Mutational analysis of a minibinder against a CdiA-CT RNase A domain

The target is a bacterial CdiA-CT RNase A domain-containing protein from Alcaligenaceae, represented by a sequence that may be a single domain: MTAFCVFGITEPLARKSAEAASKTWLAKMSSQERAEVTAATVDAWIRDRTAEMLKNGKPKQVSAAFDAPQFAEDWIALAKRTVKARGLRVMVRGEKTDRHGATVISKRTKRPVIAWVPYQP

The starting design is an 89-residue minibinder: MDEIERFLLNRRHIRYYISFFELILERFGDRRSNREIARLLEKAEGARSRRRRAFYARKAVRYLRRILRGNPELKRLFRLFLERFRRRQ

A model of the two together, with the target as the first chain:
């Protein structure tokens, strides 16, 4: 089954990640540290982490996996009209190649490595 | 609409919808409604039966209709989205 998705960085997904991370950040705090935390403190922390991820984050899967590239293309078109985003690109599940174009073989399985690779129409 | 509900009865389509809907809601929805719709769609995706999936999908569609009613551009984008999926049948 051939699968397609979008890689990149989007503000909503970065913010969702930052929100999740804030819960871990709070859970690791001592009682003394937590006493100094307000709602504004948490909001600022999330905002700053979201901005950092938007600016410096590594592109990753930001959409569901689709069974046709047109859905990924439609997703990009919609994202450009609705959210802050960077580096949006259609990816496909396929055989990984090295810098010489040779198929990368897993030493563990002795089979081609399957990964998300750039989609070439 | 009926097309949205039919679309959401397929678990694979629910995942596609969730991916697209989150983009739409960030632009055109409020955060409380977005959270509730996302919750309902997650329940629909995880539902063990078609009947339970339809129950949660219908609830999510009810909220979506309120948002669409007030935003013609959002409604147009959503129709184009559904039309693309329909043509793939």
């Amino acid at each position: 089954m051939t699968a397609f998705c979008v890689f990149g960085i989007t503000e909503p997904l970065a913010r969702k990640s930052a929100e999740a991370a804030s819960k871990t950040w709070l859970a690791k705090m001592s009682s003394q540290e937590r006493a100094e935390v307000t709602a504004a403190t948490v909001d600022a922390w999330i905002r700053d982490r979201t901005a950092e991820m938007l600016k410096n984050g590594k592109p990753k899967q930001v959409s569901a996996a689709f069974d046709a590239p047109q859905f990924a293309e439609d997703w990009i078109a919609l994202a450009k009209r609705t959210v802050k985003a960077r580096g949006l690109r259609v990816m496909v599940r396929g055989e990984k190649t090295d810098r010489h174009g040779a198929t990368v073989i897993s030493k563990r399985t002795k089979r081609p490595v399957i990964a998300w690779v750039p989609y070439q129409p | 609409m009926d097309e949205i509900e039919r679309f959401l009865l397929n678990r694979r389509h629910i995942r596609y919808y969730i991916s697209f809907f989150e983009l739409i809601l960030e632009r055109f929805g409020d955060r409380r409604s977005n959270r509730e719709i996302a919750r309902l769609l997650e329940k629909a995706e995880g539902a063990r039966s078609r009947r339970r999936r339809a129950f949660y999908a219908r609830k999510a569609v009810r909220y979506l209709r309120r948002i669409l009613r007030g935003n013609p551009e959002l409604k147009r984008l959503f129709r184009l989205f559904l039309e693309r999926f329909r043509r793939r049948q």

The site is largely helical, with hydrophobic target residues F66, F71, W75 and L78 accompanied by acidic D67 and D74 and basic R15 and R81. The binder meets it mainly through helices 2 and 5. All structures and changes in binding are computational predictions, unconfirmed by measurement. Each round mutates the parent sequence, meaning the best binder design so far.

The first round examines L23V, and the predicted result is a large loss of binding. In the parent sequence, L23 on helix 2 rests against target W75, L78, A79 and V83, whereas the variant cannot be placed reliably. Valine is shorter and branches nearer the backbone, so it probably fills this hydrophobic patch poorly.

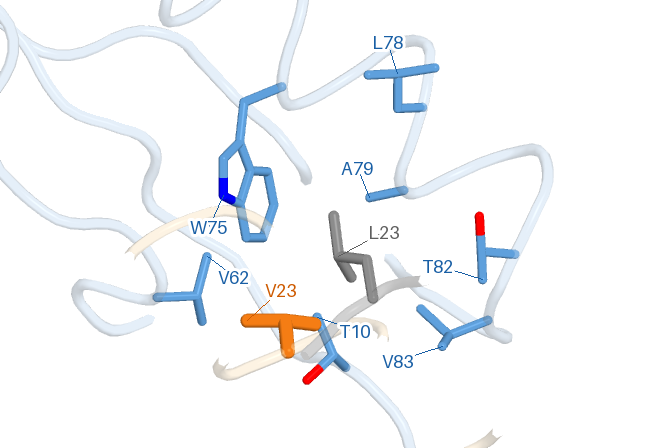
L23V beside target W75, L78, A79 and V83, with the old side chain gray, the new one orange and target residues blue. Dashes in these pictures mark polar contacts in a single prediction; a bond that most other predictions lack is treated as absent in the text.

Together, L77E, R79E and R84N on helix 5 are predicted to render the binder more potent. Binder E77 turns a nonpolar contact with target R81 into a salt bridge, while position 79 has no stable contact before or after. Binder N84 gives up the bridge to target D74, which binder R88 takes over, and binder R31 no longer sits near the like charge of target R15. Better charge pairing is a plausible cause, although no mutation is isolated. All three are carried forward.

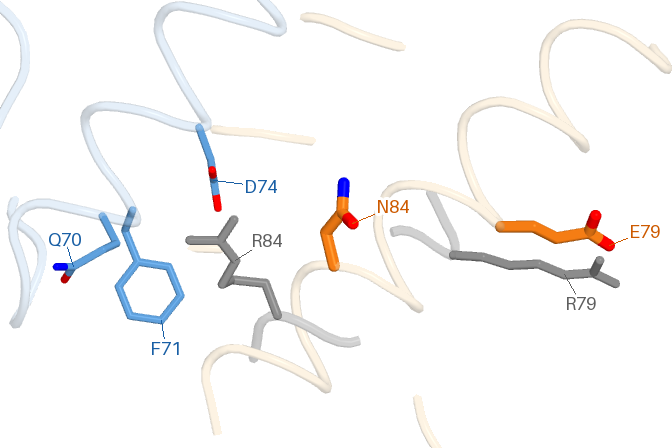
R84N and R79E, with target Q70, F71 and D74.

The sequence containing R12K, L23A and R27I is modelled to bind far more loosely. In the parent sequence, these helix 2 positions supply a salt bridge to target D67, the leucine in the hydrophobic patch and a contact with target T82. No dependable complex emerges for the variant. Shortening L23 is a likely contributor, given the first round.

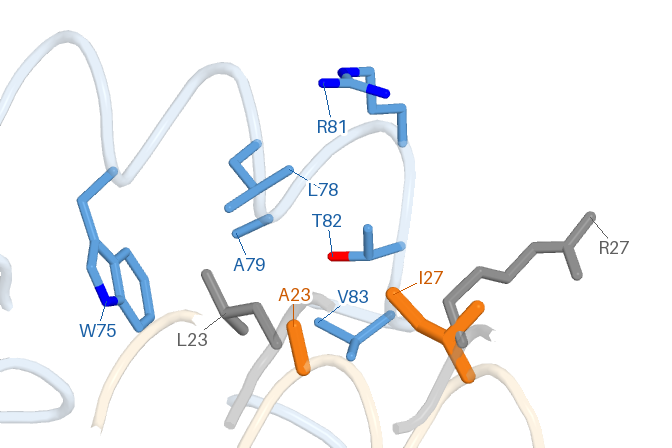
L23A and R27I overlaid on the parent pose, near target W75, L78 and T82.

For S19E on helix 2, the computed result is a loss of binding relative to the parent sequence. Serine hydrogen-bonds to the backbone of target A64, and to target W75 through both its side chain and its backbone. Glutamate keeps the A64 bond and adds contacts with target S63 and F66, but loses both W75 bonds, which may explain the decline.

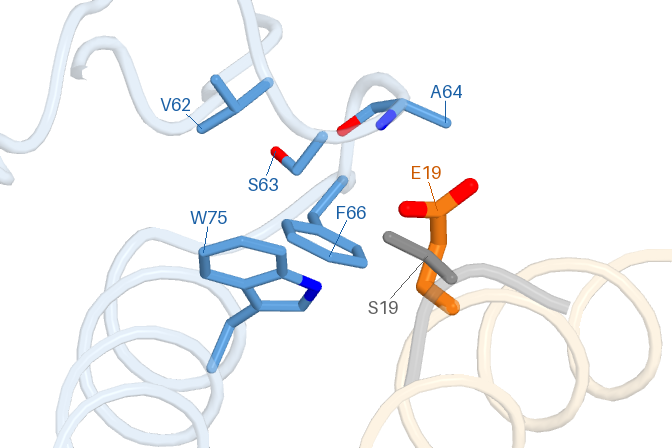
S19E among target S63, A64, F66 and W75.

L74A on helix 5 is expected to make the binder more potent. Neither side chain contacts the target consistently, although binder E77 now also touches target L78. A small adjustment of the helix is possible, but direct contacts do not explain the gain. L74A joins the parent sequence.

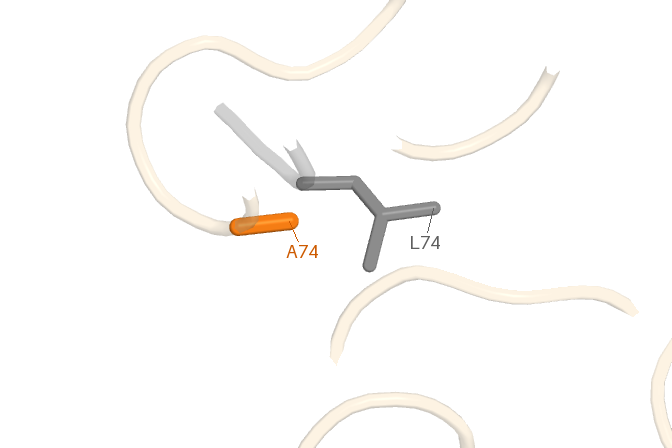
L74A, with no target residue near enough to be drawn.

With L23I, R27Y and F85Q, the binder is predicted to hold the target much more loosely. The original side chains meet the patch around target W75, target T82 and target F71, respectively, and the variant has no trustworthy placement. Isoleucine shares the early branching of valine, and glutamine removes an aromatic contact on helix 5. Either could be costly, as could the bulky tyrosine, but their effects cannot be separated.

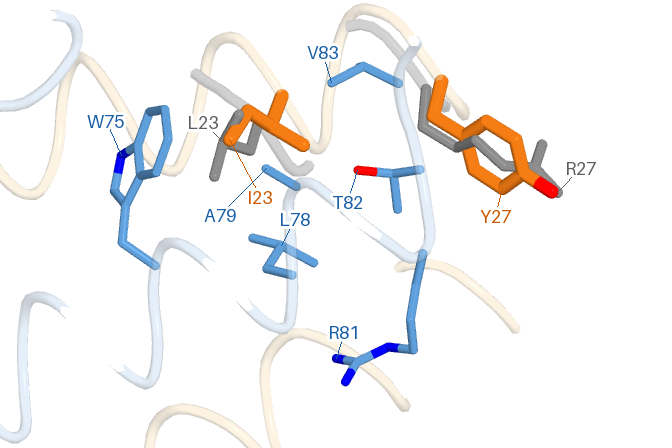
L23I and R27Y near target W75, L78, R81 and T82.

S19E is examined again, now in the parent sequence carrying L74A, and the predicted result is approximate parity. As before, glutamate contacts target S63, A64 and F66 and lacks the side-chain bond that serine makes to target W75. This time, however, the backbone hydrogen bond to W75 survives, which may account for the milder outcome. Serine is retained.

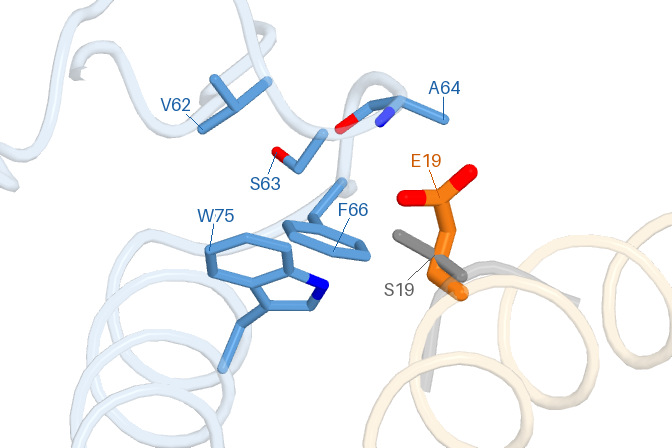
S19E alongside target S63, A64, F66 and W75.

R15V, Y16F and E77N are computed to leave the binder far less potent. Binder position 15 only grazes target A64 with either side chain. Binder F16 still lies against target F66 and F71, but without the tyrosine hydroxyl it loses the hydrogen bonds to the side chain and backbone of target D67. Binder N77 stays against target L78 while reducing the salt bridge with target R81 to a hydrogen bond. The loss plausibly reflects weaker polar anchoring on both helices.

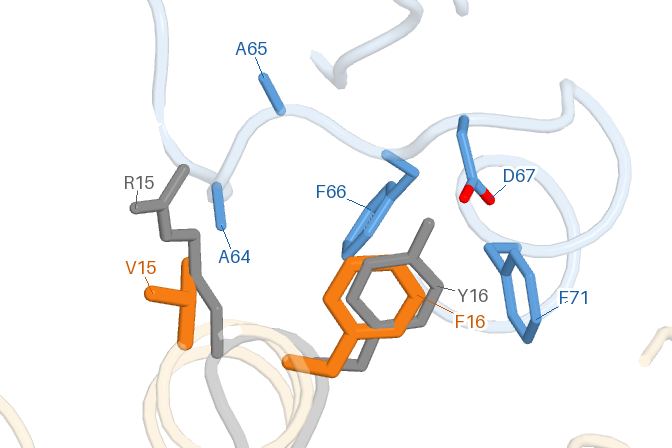
Y16F and R15V, with target A64, F66, D67 and F71.

The sequence containing R27K binds with essentially unchanged tightness in the prediction. Lysine preserves the positive charge and the contact with target T82, and adds a hydrogen bond to the backbone of target R81. That bond brings no evident benefit here, and the parent sequence stands.

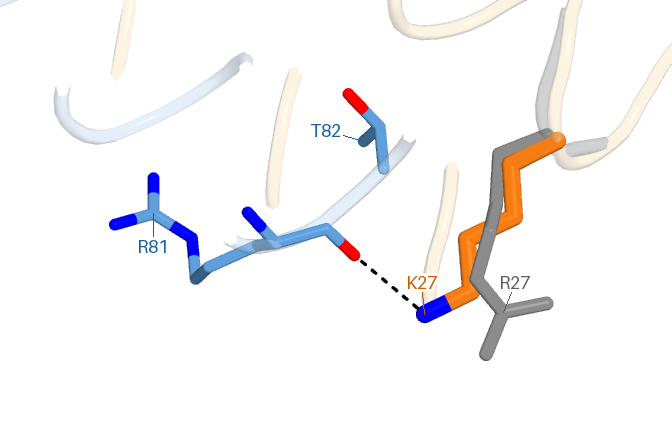
R27K next to target R81 and T82.

For the combination of L23V, E77H and L80I, the modelled result is a large loss of binding. In the parent sequence, L23 fills the hydrophobic patch, E77 pairs with target R81, and L80 brushes that same arginine. The variant's position is too uncertain for contacts to be read. L23V caused a similar loss alone and may suffice here, although histidine also removes the negative charge facing R81.

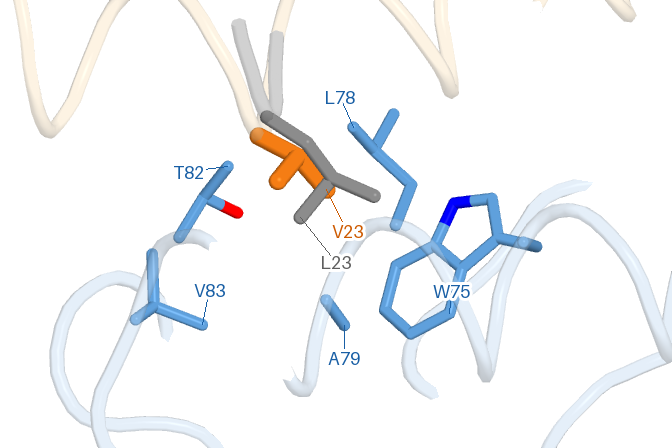
L23V among target W75, L78, A79 and V83.

S19E with I24L is predicted to render the binder much less potent. Glutamate keeps the contacts with target A64 and F66 but makes neither hydrogen bond to target W75, while binder position 24 touches target L78 before and after. Both S19E variants that lose all hydrogen bonding to W75 thus fare worse than their parents. The altered shape at position 24 may add to the cost, but the contacts do not explain its size.

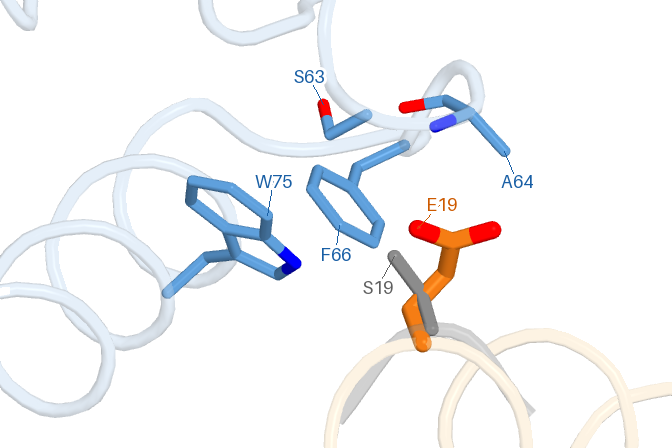
S19E with target S63, A64, F66 and W75.

The sequence containing F21A and R27K, both on helix 2, is expected to bind more tightly. Binder position 21 makes no lasting target contact in either form, and K27 again touches target T82 and gains the hydrogen bond to the backbone of target R81. Because R27K alone was neutral in the same parent sequence, the gain appears to require F21A, by itself or together with the lysine. Alanine favors helices and may let the binder settle differently, though no contact demonstrates this. Both mutations are carried forward.

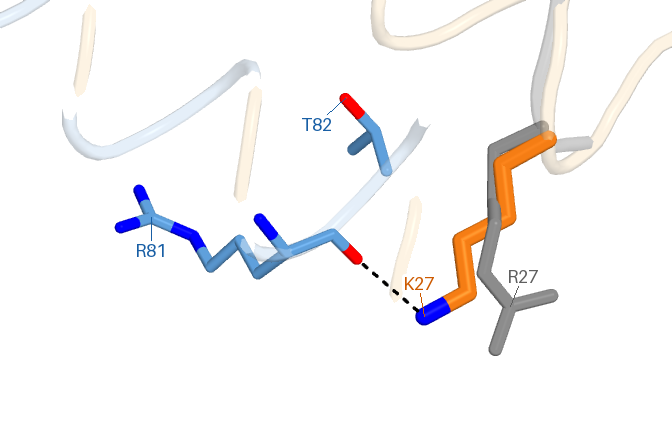
R27K beside target R81 and T82.

When R31E on helix 3 is examined, predicted binding is on a par with the parent sequence. Binder R31 forms a salt bridge with target E19, whereas the new glutamate finds no regular partner. Tolerance of a charge reversal suggests that this bridge contributes little, as is common for ion pairs exposed to water. Arginine stays.

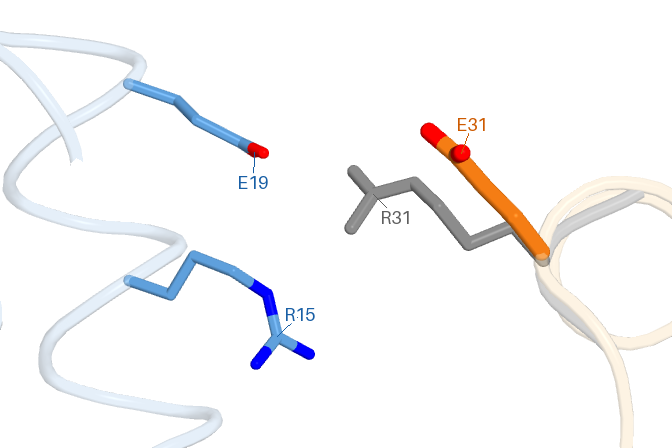
R31E near target R15 and E19.

R88Q on helix 5 is computed to leave the binder about equally potent. Glutamine loses the salt bridge to target D74 but still lies against target Q70 and F71. Packing may therefore matter more than charge at this position. The mutation is not adopted.

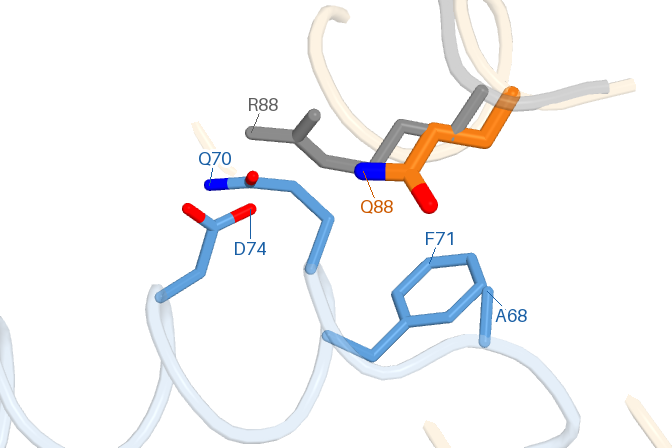
R88Q with target Q70, F71 and D74.

The sequence containing Y16F and F20Y is modelled to bind more loosely. Binder F16 touches target F66, D67 and F71 but again forfeits the hydrogen bonds to D67. Binder Y20 keeps the contacts of phenylalanine with target F66, D74, W75 and L78, and adds a hydrogen bond to the backbone of target F71. Both variants carrying Y16F decline, which points to the missing hydroxyl, although that mutation is never tested alone and a polar group at position 20 may have its own cost.

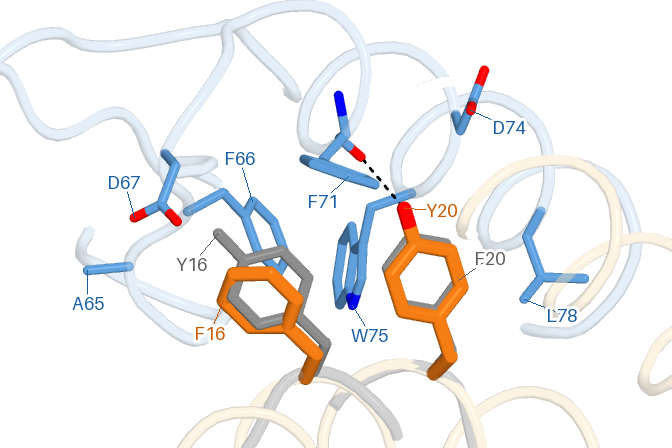
F20Y and Y16F among target F66, D67, F71, W75 and L78.

For R88Y, the predicted result is near parity with the parent sequence. Tyrosine maintains the packing against target Q70 and F71, and replaces the salt bridge to target D74 with packing and a hydrogen bond. Elsewhere, binder N84 gains a hydrogen bond to D74, while binder E77 loses its nonpolar contact with target R81. These exchanges may offset one another or simply matter little, and arginine is kept.

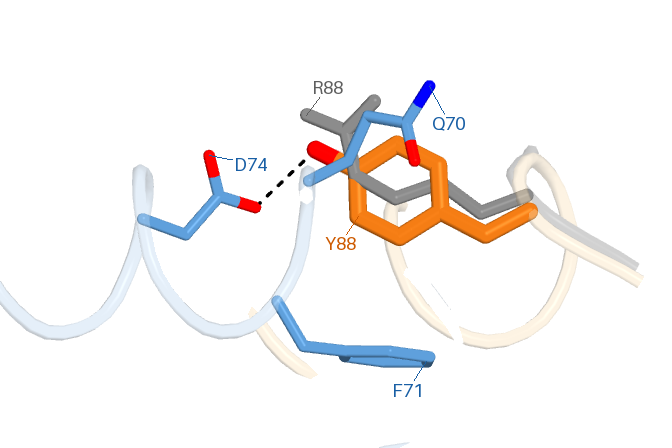
R88Y beside target Q70, F71 and D74.

F20Y, L23Y and N84K together are expected to render the binder far less potent. In the parent sequence, F20 and L23 share the surface of target W75 and L78, while N84 only skims target D74. No reliable arrangement is found for the variant. Tyrosine may be too large for the space that leucine occupies, although the other mutations could contribute.

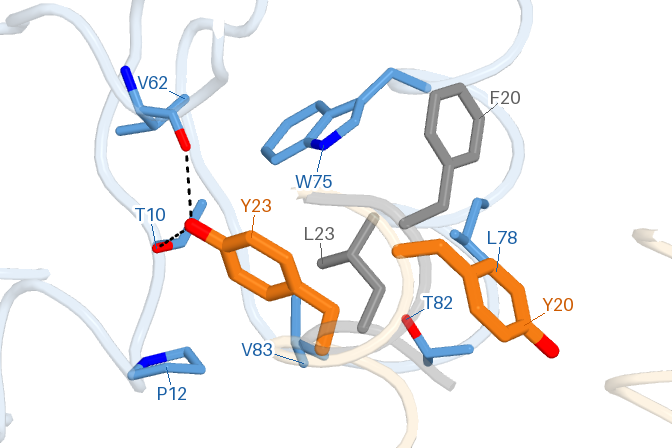
L23Y and F20Y near target P12, W75, L78 and V83.

The best design overall carries F21A, R27K, L74A, L77E, R79E and R84N. It is predicted to bind far better than the starting design, and its interface is modelled with confidence. Its sequence is: MDEIERFLLNRRHIRYYISFAELILEKFGDRRSNREIARLLEKAEGARSRRRRAFYARKAVRYLRRILRGNPEAKREFELFLENFRRRQ

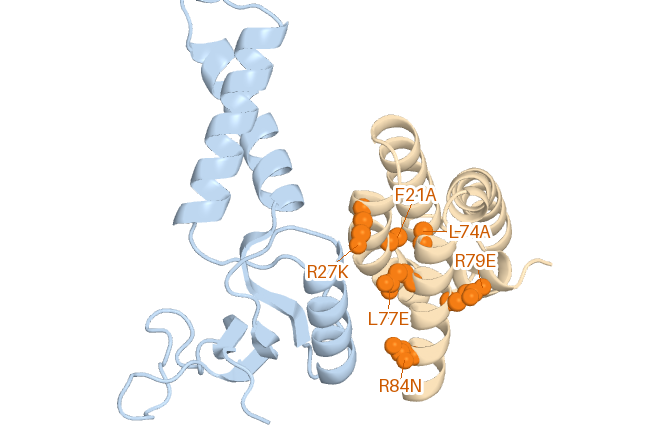
The final complex, with the target pale blue, the binder pale orange and the side chains that differ from the start as orange spheres.

Against this target, the predictions favor a binder whose helix 2 places F20, L23 and I24 on the hydrophobic surface around target W75 and L78. Leucine at position 23 is the clearest preference, since every variant with valine, alanine, isoleucine or tyrosine there fares far worse, although only valine is tested alone. Beside this core, they favor tyrosine at binder position 16, whose hydroxyl can reach target D67, and a small serine at position 19 that hydrogen-bonds to target A64 and W75. Phenylalanine at 16 and glutamate at 19 are best avoided.

Around these positions, the favored design matches the target's charges, pairing binder R12 with target D67, binder E26 with target R15, and binder E77 with target R81, while binder F85 covers target F71. The individual worth of these contacts is not isolated. Binder position 88 accepts arginine, glutamine or tyrosine, all of which lie against target Q70 and F71, and position 31 tolerates either charge. Away from direct contact, the predictions favor alanine over a large hydrophobic side chain at binder position 74 and, in the presence of K27, at position 21.